# Mutating a minibinder against HpnM from Acidithiobacillus

Target, the hopanoid biosynthesis associated membrane protein HpnM (possibly one domain of it): MIVRERYIKVIILTATCGLISLGSAGAWAAGLATQTSALSTNQVSTPEQVISDLNTALIQSMRTGPSGTYEQRFHILYPVIRSAFNFPLISQMTLGSGWNSLNISQQNQFVQVLTKYSAANYASHFDHYAGQKFTLSPPKMAAGGDVIITSVLISHDGAKNQFAYILRKSDGQWQILNVSTDGVSNMAIEKSEFTGALKKVGFDTLMEQLKAHTANLAQSHT

Starting binder, 63 residues: SWWSRRLRRIYKKIREYLKKKAKSGEDIDEAVEEFIEDGNIDPDDPEALELLEDAVEEYLMMN

Backbone model:
Amino acid sequence: MIVRERYIKVIILTATCGLISLGSAGAWAAGLATQTSALSTNQVSTPEQVISDLNTALIQSMRTGPSGTYEQRFHILYPVIRSAFNFPLISQMTLGSGWNSLNISQQNQFVQVLTKYSAANYASHFDHYAGQKFTLSPPKMAAGGDVIITSVLISHDGAKNQFAYILRKSDGQWQILNVSTDGVSNMAIEKSEFTGALKKVGFDTLMEQLKAHTANLAQSHT
Amino acid sequence: SWWSRRLRRIYKKIREYLKKKAKSGEDIDEAVEEFIEDGNIDPDDPEALELLEDAVEEYLMMN
């Protein structure tokens, strides 16, 4: 089966947009069964702790509320997202065979740009708290020692959005390789979009498109 | 963007099909061939074919 390559806007953008819709789906009742399992340590994290830390940061971002700015949310989220996700490996996976066509400088640039774009997506969309809460599943083992954790964001009115994380241990640290939002793999969408764009418009144009979308997220929720 | 919604819709269609065929015990390679032959995916659409391959691989990893 031959896969034809096309570039399309990133699932990271659409995944976080769906989460924003959760925030608008209803008012929260009080009774939070919260995912406030704070880190038990700063340095050694289980897969559950990695996702719990991310969820804590997402709630913190949402709690900046109407008086908060995008820059405040980005400041909260960027370090957590940069640490929680293995962006070097994600970059390699989303560019497929095109990764090997890049020199080291281009590879480093793509990692940096994708990291900022991903954090911008979260900062743009996790901007309103209405009592939402996250659940966290027990870890499920996947092939090759990877771990799957499912987290559900529950709105007051009972609406749910599911995030399925695949984590891999690298250099003693668990990091996220993929998020599936409501059954749609971010990695699969990104790979289709980025490999297509790399072939169709080339690396420099792909970088400009990602930077432009990052700038648009900072300015509005487009 | 709106065109990201197209890829999401295709991915969901593939995933639901694979779940259905797994329930019936059909071989996954046969299920994929049928999916294409039935016109569920344009064989000249490289984005859709890549999604199909990735969805199959991910399904097998998750199950």
């Amino acid at each position: 089966m031959i896969v034809r390559e096309r570039y399309i806007k990133v699932i990271i953008l659409t995944a976080t947009c769906g989460l924003i819709s959760l925030g608008s789906a209803g008012a929260w009742a009080a009774g939070l069964a919260t995912q406030t399992s704070a880190l038990s340590t700063n340095q050694v994290s289980t897969p559950e702790q990695v996702i719990s830390d991310l969820n804590t940061a997402l709630i913190q971002s949402m709690r900046t509320g109407p008086s908060g700015t995008y820059e405040q949310r980005f400041h909260i989220l960027y370090p957590v997202i940069r640490s929680a996700f293995n962006f070097p490996l994600i970059s390699q996976m989303t560019l497929g065979s095109g990764w090997n066509s890049l020199n080291i400088s281009q590879q480093n640039q793509f990692v940096q740009v994708l990291t900022k774009y991903s954090a911008a997506n979260y900062a743009s969309h996790f901007d309103h708290y209405a009592g939402q809460k996250f659940t966290l599943s027990p870890p499920k083992m996947a092939a090759g020692g990877d771990v799957i954790i499912t987290s559900v964001l529950i709105s007051h009115d009972g609406a749910k959005n599911q995030f399925a994380y695949i984590l891999r241990k690298s250099d003693g640290q668990w990091q996220i390789l993929n998020v599936s939002t409501d059954g749609v793999s971010n990695m699969a969408i990104e790979k289709s979009e980025f490999t297509g764009a790399l072939k169709k418009v080339g690396f420099d144009t792909l970088m400009e498109q990602l930077k432009a979308h990052t700038a648009n997220l900072a300015q509005s929720h487009t | 963007s709106w065109w990201s919604r197209r890829l999401r819709r295709i991915y969901k269609k593939i995933r639901e099909y694979l779940k259905k065929k797994a329930k019936s015990g059909e071989d996954i390679d046969e299920a994929v061939e049928e999916f294409i032959e039935d016109g569920n995916i344009d064989p000249d659409d490289p984005e859709a074919l890549e999604l199909l391959e990735d969805a199959v691989e991910e399904y097998l990893m998750m199950n």

The site centred on target residues 182–195, a loop running into a helix, with the strand residue I148 to one side. The binder approached with helices 1 and 3: L7, Y11 and L51 supplied hydrophobic contact, while S4, R15, E50, D54 and E58 made polar bonds.

All structures and binding effects here were predicted by computation, and none was measured. Each step mutated the incumbent, the best design so far, and was judged against it.

## Step 1: I36M/D44E

What I36M/D44E did to predicted binding was leave it about as it was. Binder I36 had only grazed target M1, and neither new side chain held a steady contact. The pose shifted, bringing binder W2 against target Q209 and L210 but costing binder S4 its hydrogen bond to target E193. The starting design stayed.

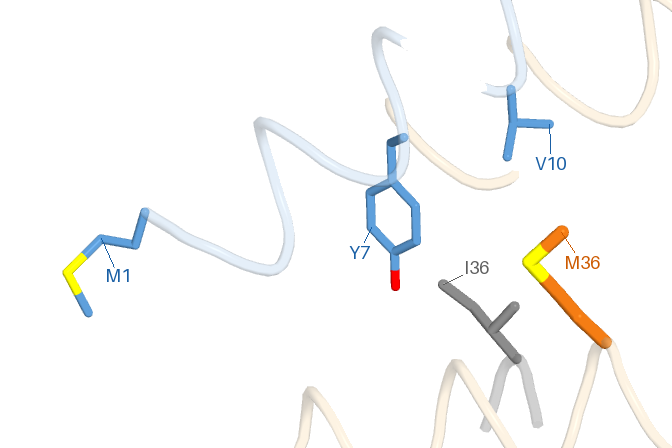
I36M near target M1, Y7 and V10, with the old side chain gray, the new one orange and target residues blue. The close-ups each come from a single predicted structure, whose polar contacts are dashed; the text goes by what most predictions agree on, which may be fewer bonds.

## Step 2: M62L

When M62L was applied, modelled binding persisted largely unchanged, and the mutation was dropped. Binder M62 had rested on target I148 and hydrogen-bonded through its backbone to target K140. Leucine preserves the hydrophobic character, but this variant could not be placed reliably, so its contacts were unknown.

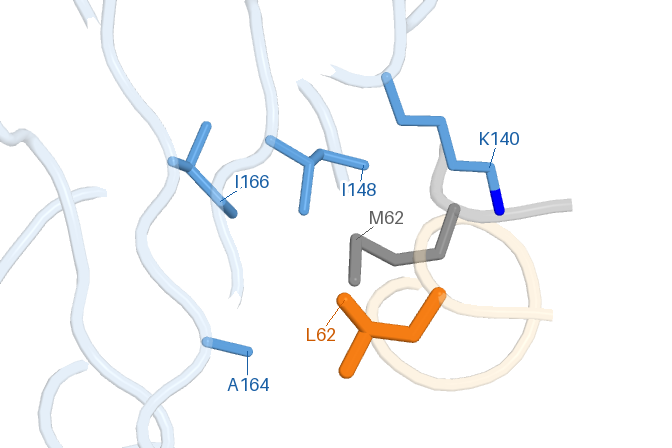
M62L with target K140, I148, A164 and I166.

## Step 3: E50A/M61F

As for E50A/M61F, the binder was predicted to bind about as well as before. Alanine gave up E50's contact with target K191 and hydrogen bond to target T195. In a shifted pose, phenylalanine lay against target A142, D146 and I166, where methionine had made only glancing contact. Loss and gain may have cancelled, or neither mattered much. Neither mutation was kept.

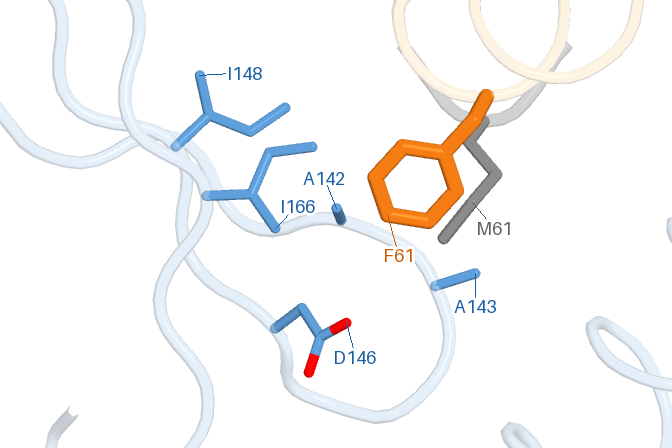
M61F with target A142, A143, D146, I148 and I166.

## Step 4: M62F

With M62F, the binder appeared in the prediction to bind about as tightly, so methionine stayed. An aromatic ring offered more surface to target I148, but the pose was too uncertain to show whether it was used.

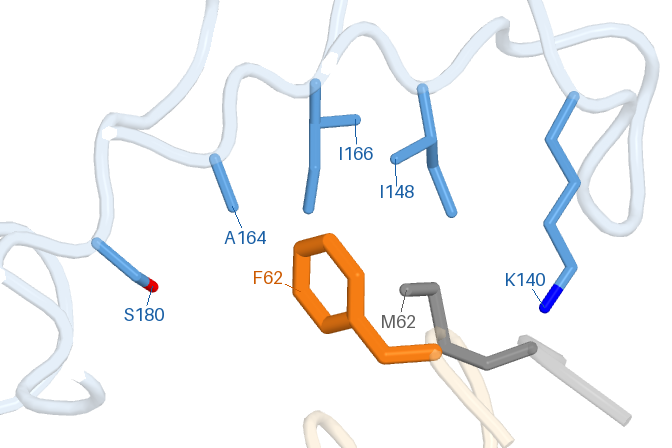
M62F with target K140, I148, A164, I166 and S180.

## Step 5: L51V

The computed effect of L51V on binding was roughly neutral. Binder L51 had covered target A188 and I189, a nonpolar patch that shorter valine might reach less easily. No dependable pose emerged to check this, and leucine was retained.

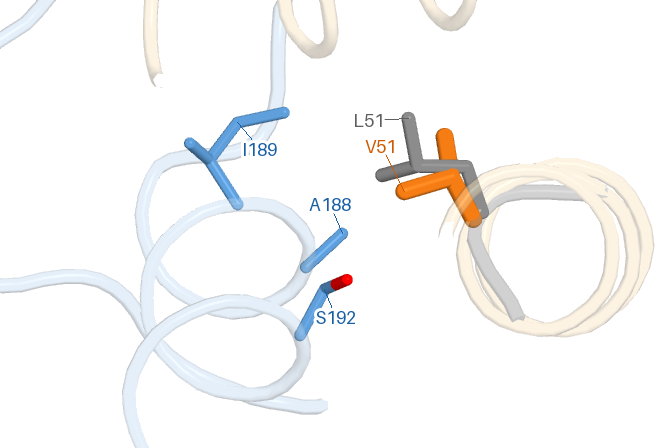
L51V with target A188, I189 and S192.

## Step 6: D45N/L52G

What D45N/L52G did to modelled binding was negligible. Neither binder position touched the target consistently before or after, which probably explains the indifference, although the pose moved. The incumbent stood.

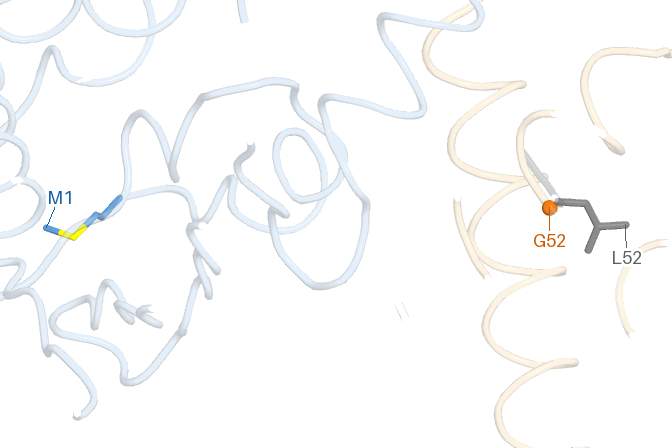
L52G with target M1.

## Step 7: E50V/D54T

When E50V/D54T was applied, predicted binding strengthened greatly, and this design became the incumbent. Binder V50 lay against target K191 and S192, giving up the hydrogen bond to target T195. Binder T54 kept aspartate's contact with target A188 but lost the salt bridge to K191.

The pose shifted: binder M61 gained a backbone-to-backbone hydrogen bond with target A143, while binder E58 and M62 lost their bonds to target S180 and K140, respectively. Carboxylates are costly to strip of water, so small neutral groups may have sat more comfortably against this helix. Removing E50's charge had brought no gain in step 3, however, and neither mutation was tested alone, so the credit belongs to the pair.

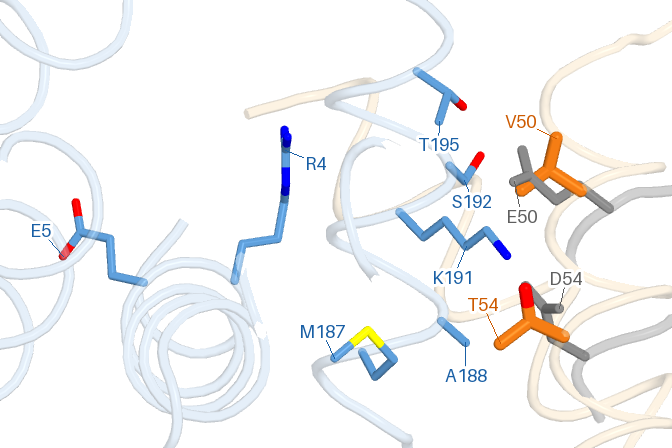
E50V/D54T with target residues including A188, K191, S192 and T195.

## Step 8: R5A

As for R5A, the binder ended up with about the same expected affinity. Neither arginine nor alanine at binder position 5 engaged the target steadily, so there was apparently little to lose. The mutation was not carried forward.

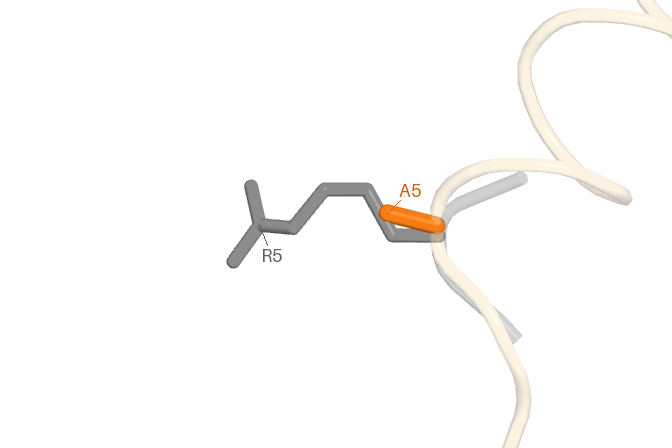
R5A, with the old binder laid onto the new pose and no target residue close enough to draw.

## Step 9: S4Q

With S4Q, the binder was predicted to bind more tightly, and the mutation joined the incumbent. Since step 7, binder S4 had only brushed target E193. The longer glutamine hydrogen-bonded to it and also lay against target I189.

Its neighbours gained too: binder W3 now leaned on and hydrogen-bonded to target Y117, and binder L7 reached I189. Glutamine's reach and neutral amide plausibly suited a spot where an acid adjoins a hydrophobic side chain, helping to seat this end of the binder.

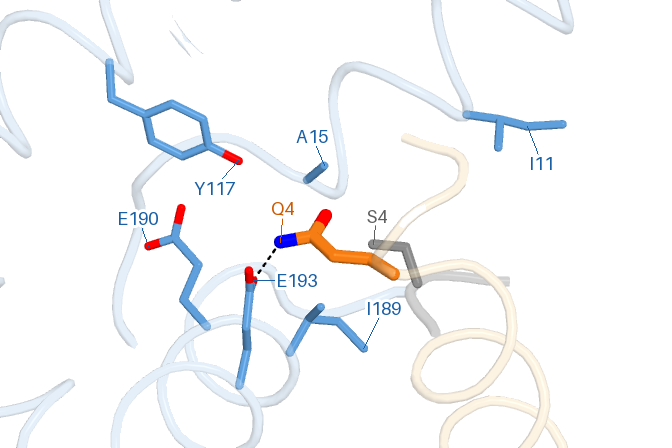
S4Q with target residues including Y117, I189, E190 and E193.

## Step 10: W3T

The effect of W3T on predicted binding was a reduction, and it was rejected. Binder W3 had hydrogen-bonded to target Y117 and nestled against both Y117 and H213. Threonine merely skimmed target E193, and binder Y11 lost contact with target I189. The small side chain probably could not span the gap to those rings.

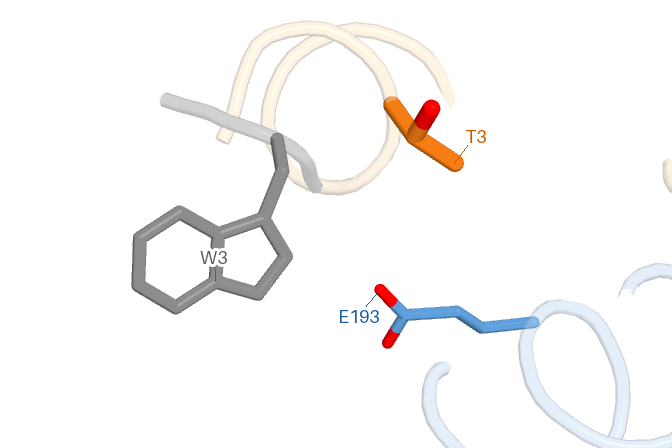
W3T with target E193, the old binder laid onto the new pose.

## Step 11: W3L

What W3L did to modelled binding was weaken it, so tryptophan stayed. Leucine found no lasting target contact, and in the shifted pose binder Q4 and Y11 both left target I189. A new salt bridge from binder E47 to target K200 did not make up the difference. Together with W3T, this suggested that the position needed the indole's size or hydrogen-bond donor, beyond hydrophobicity alone.

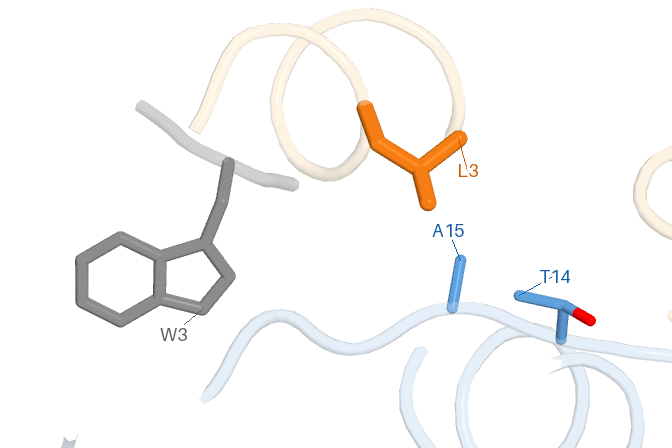
W3L with target T14 and A15, the old binder laid onto the new pose.

## Step 12: Q4R/M61K

When Q4R/M61K was applied, computed binding weakened, and the pair was discarded. Arginine formed a salt bridge with target E193 but lacked glutamine's contact with target I189, and binder W3 came away from target Y117 and H213.

Lysine traded methionine's nonpolar contacts with target L22 and A143 for hydrogen bonds to the A143 backbone and a salt bridge to target D146. It also sat near the like charge of target R168. Either mutation could have been responsible.

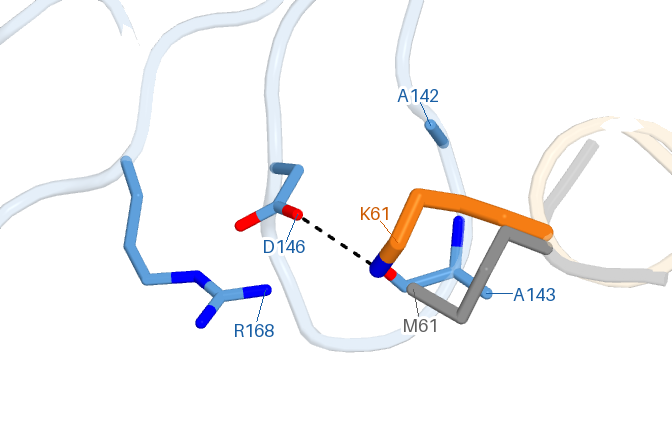
M61K with target A142, A143, D146 and R168, the old binder laid onto the new pose.

## Step 13: Q4R/Y11H

As for Q4R/Y11H, the binder ended up binding far worse in the prediction, and the incumbent remained. Arginine touched target I189 and paired with E193, but the pose shifted and binder W3 again lost target Y117 and H213.

Histidine kept tyrosine's contacts with target V184, S185 and A188 and added a hydrogen bond to the S185 backbone, yet no longer reached I189. A smaller, more polar ring on this largely hydrophobic patch may have deepened the loss.

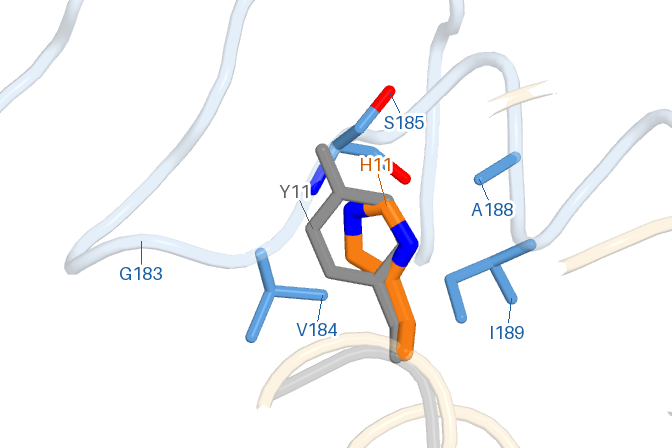
Y11H with target G183, V184, S185, A188 and I189, the old binder laid onto the new pose.

## Step 14: Q4R/K12T

With Q4R/K12T, the binder was expected to bind less tightly, and neither change was kept. Binder K12 had lain along target V184, which the shorter threonine hardly reached. Arginine again bridged to target E193, while binder W3 lost its hold on target Y117 and H213 as the pose moved.

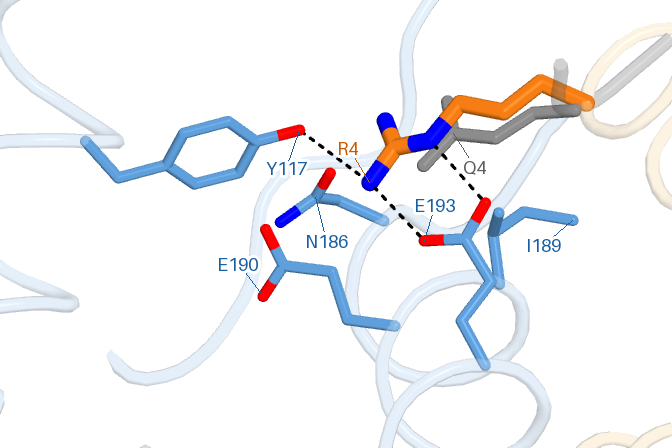
Q4R with target Y117, N186, I189, E190 and E193, the old binder laid onto the new pose.

## Step 15: Q4R/V56T

The modelled effect of Q4R/V56T on binding was a reduction, so the incumbent held. Binder position 56 made no stable target contact as either residue, which pointed suspicion at arginine. Besides pairing with target E193, it hydrogen-bonded to target Y117, apparently in place of binder W3, which lost that partner. Binder L7 also slipped off target S192, though binder E47 gained a salt bridge to target K200.

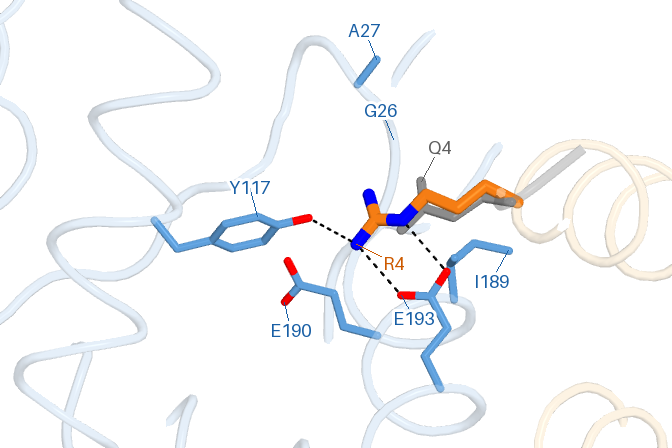
Q4R with target residues including Y117, I189, E190 and E193, the old binder laid onto the new pose.

## Step 16: L7I/E57G

What L7I/E57G did to predicted binding was weaken it sharply, and it was rejected. Binder L7 had sat among target I189, S192 and E193, and binder E57 against target L22. The binder now docked differently, with isoleucine on target K140, A142 and I148 and glycine just grazing target M93 and M187. Isoleucine's branching may have spoiled the fit, or glycine may have loosened helix 3; the step could not separate them.

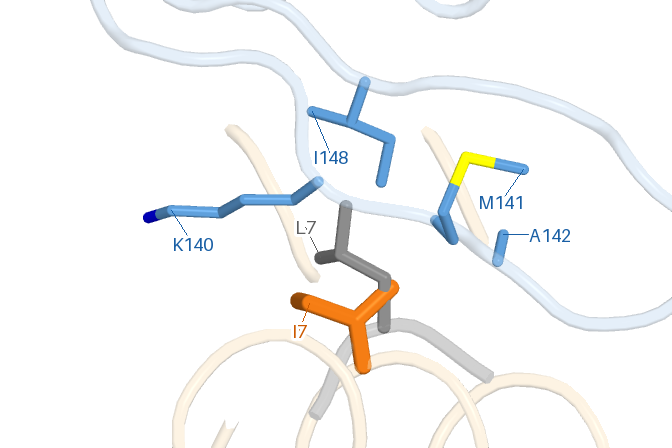
L7I with target K140, M141, A142 and I148, the old binder laid onto the new pose.

## Step 17: E58N

When E58N was applied, expected binding fell steeply, so glutamate stayed. Binder E58 had hydrogen-bonded to target S185. Asparagine is shorter, uncharged and less favorable in a helix, any of which might have hurt. The variant had no trustworthy pose, leaving the cause uncertain.

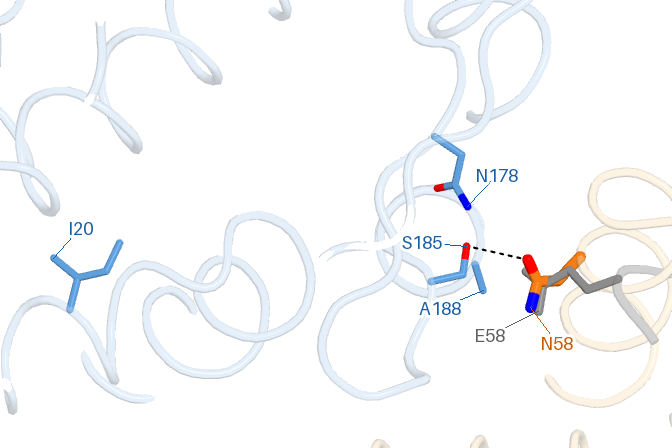
E58N with target I20, N178, S185 and A188.

## Step 18: Q4R/E47Q

As for Q4R/E47Q, the binder was predicted to bind worse, and the pair was dropped. Binder position 47 kept its backbone hydrogen bond to target S192. Arginine paired with target E193 but missed I189, and in the shifted pose binder W3 lost target Y117 and H213.

Q4R was never tested alone, but every design carrying it fared worse and lost the contact between binder W3 and target Y117. The likeliest reading is that arginine unsettled its neighbour.

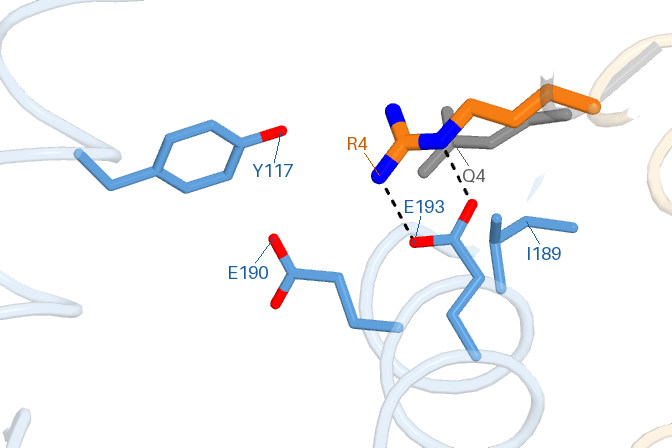
Q4R with target Y117, I189, E190 and E193, the old binder laid onto the new pose.

## The final design

The best design was S4Q/E50V/D54T, from steps 7 and 9. Its predicted binding was far better than that of the starting design, and its interface was modelled with confidence.

Final sequence: SWWQRRLRRIYKKIREYLKKKAKSGEDIDEAVEEFIEDGNIDPDDPEALVLLETAVEEYLMMN

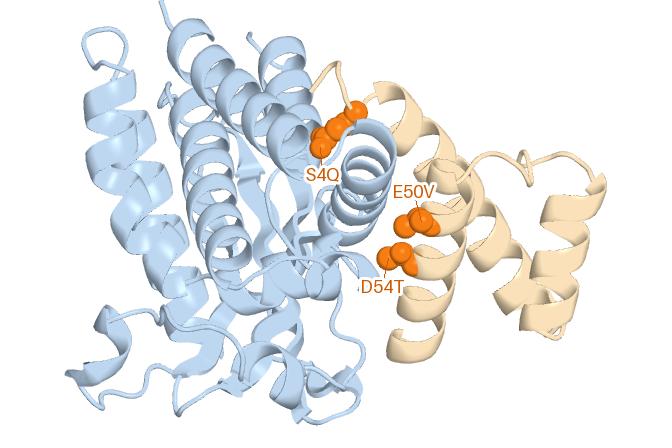
The final complex, with the target pale blue, the binder pale orange and the side chains that differ from the start as orange spheres.

## What this target wants from a binder

The predictions favored covering target V184, A188, I189 and S192 with largely nonpolar side chains, supplied here by binder L7, Y11 and L51. Beside them, a small neutral pair, binder V50 and T54, suited target K191 and A188 better than the original acids.

At one end, they favored tryptophan at binder position 3, against target Y117 and H213, next to a glutamine at 4 that reached both target I189 and E193. Toward the other, they favored keeping binder E58 as a hydrogen-bond partner for target S185. Binder R15 bonded to the target backbone at D182 and G183, and binder M61 and M62 covered target L22, A143 and I148, though the evidence for their importance was thinner.

The changes to avoid were threonine or leaner hydrophobics such as leucine at binder position 3, asparagine at 58 and probably arginine at 4. Y11H and L7I/E57G also deserve caution, although their individual effects were not isolated. Extra salt bridges were a poor guide: the designs that gained them while losing the tryptophan's contact with target Y117 were all predicted to bind more weakly.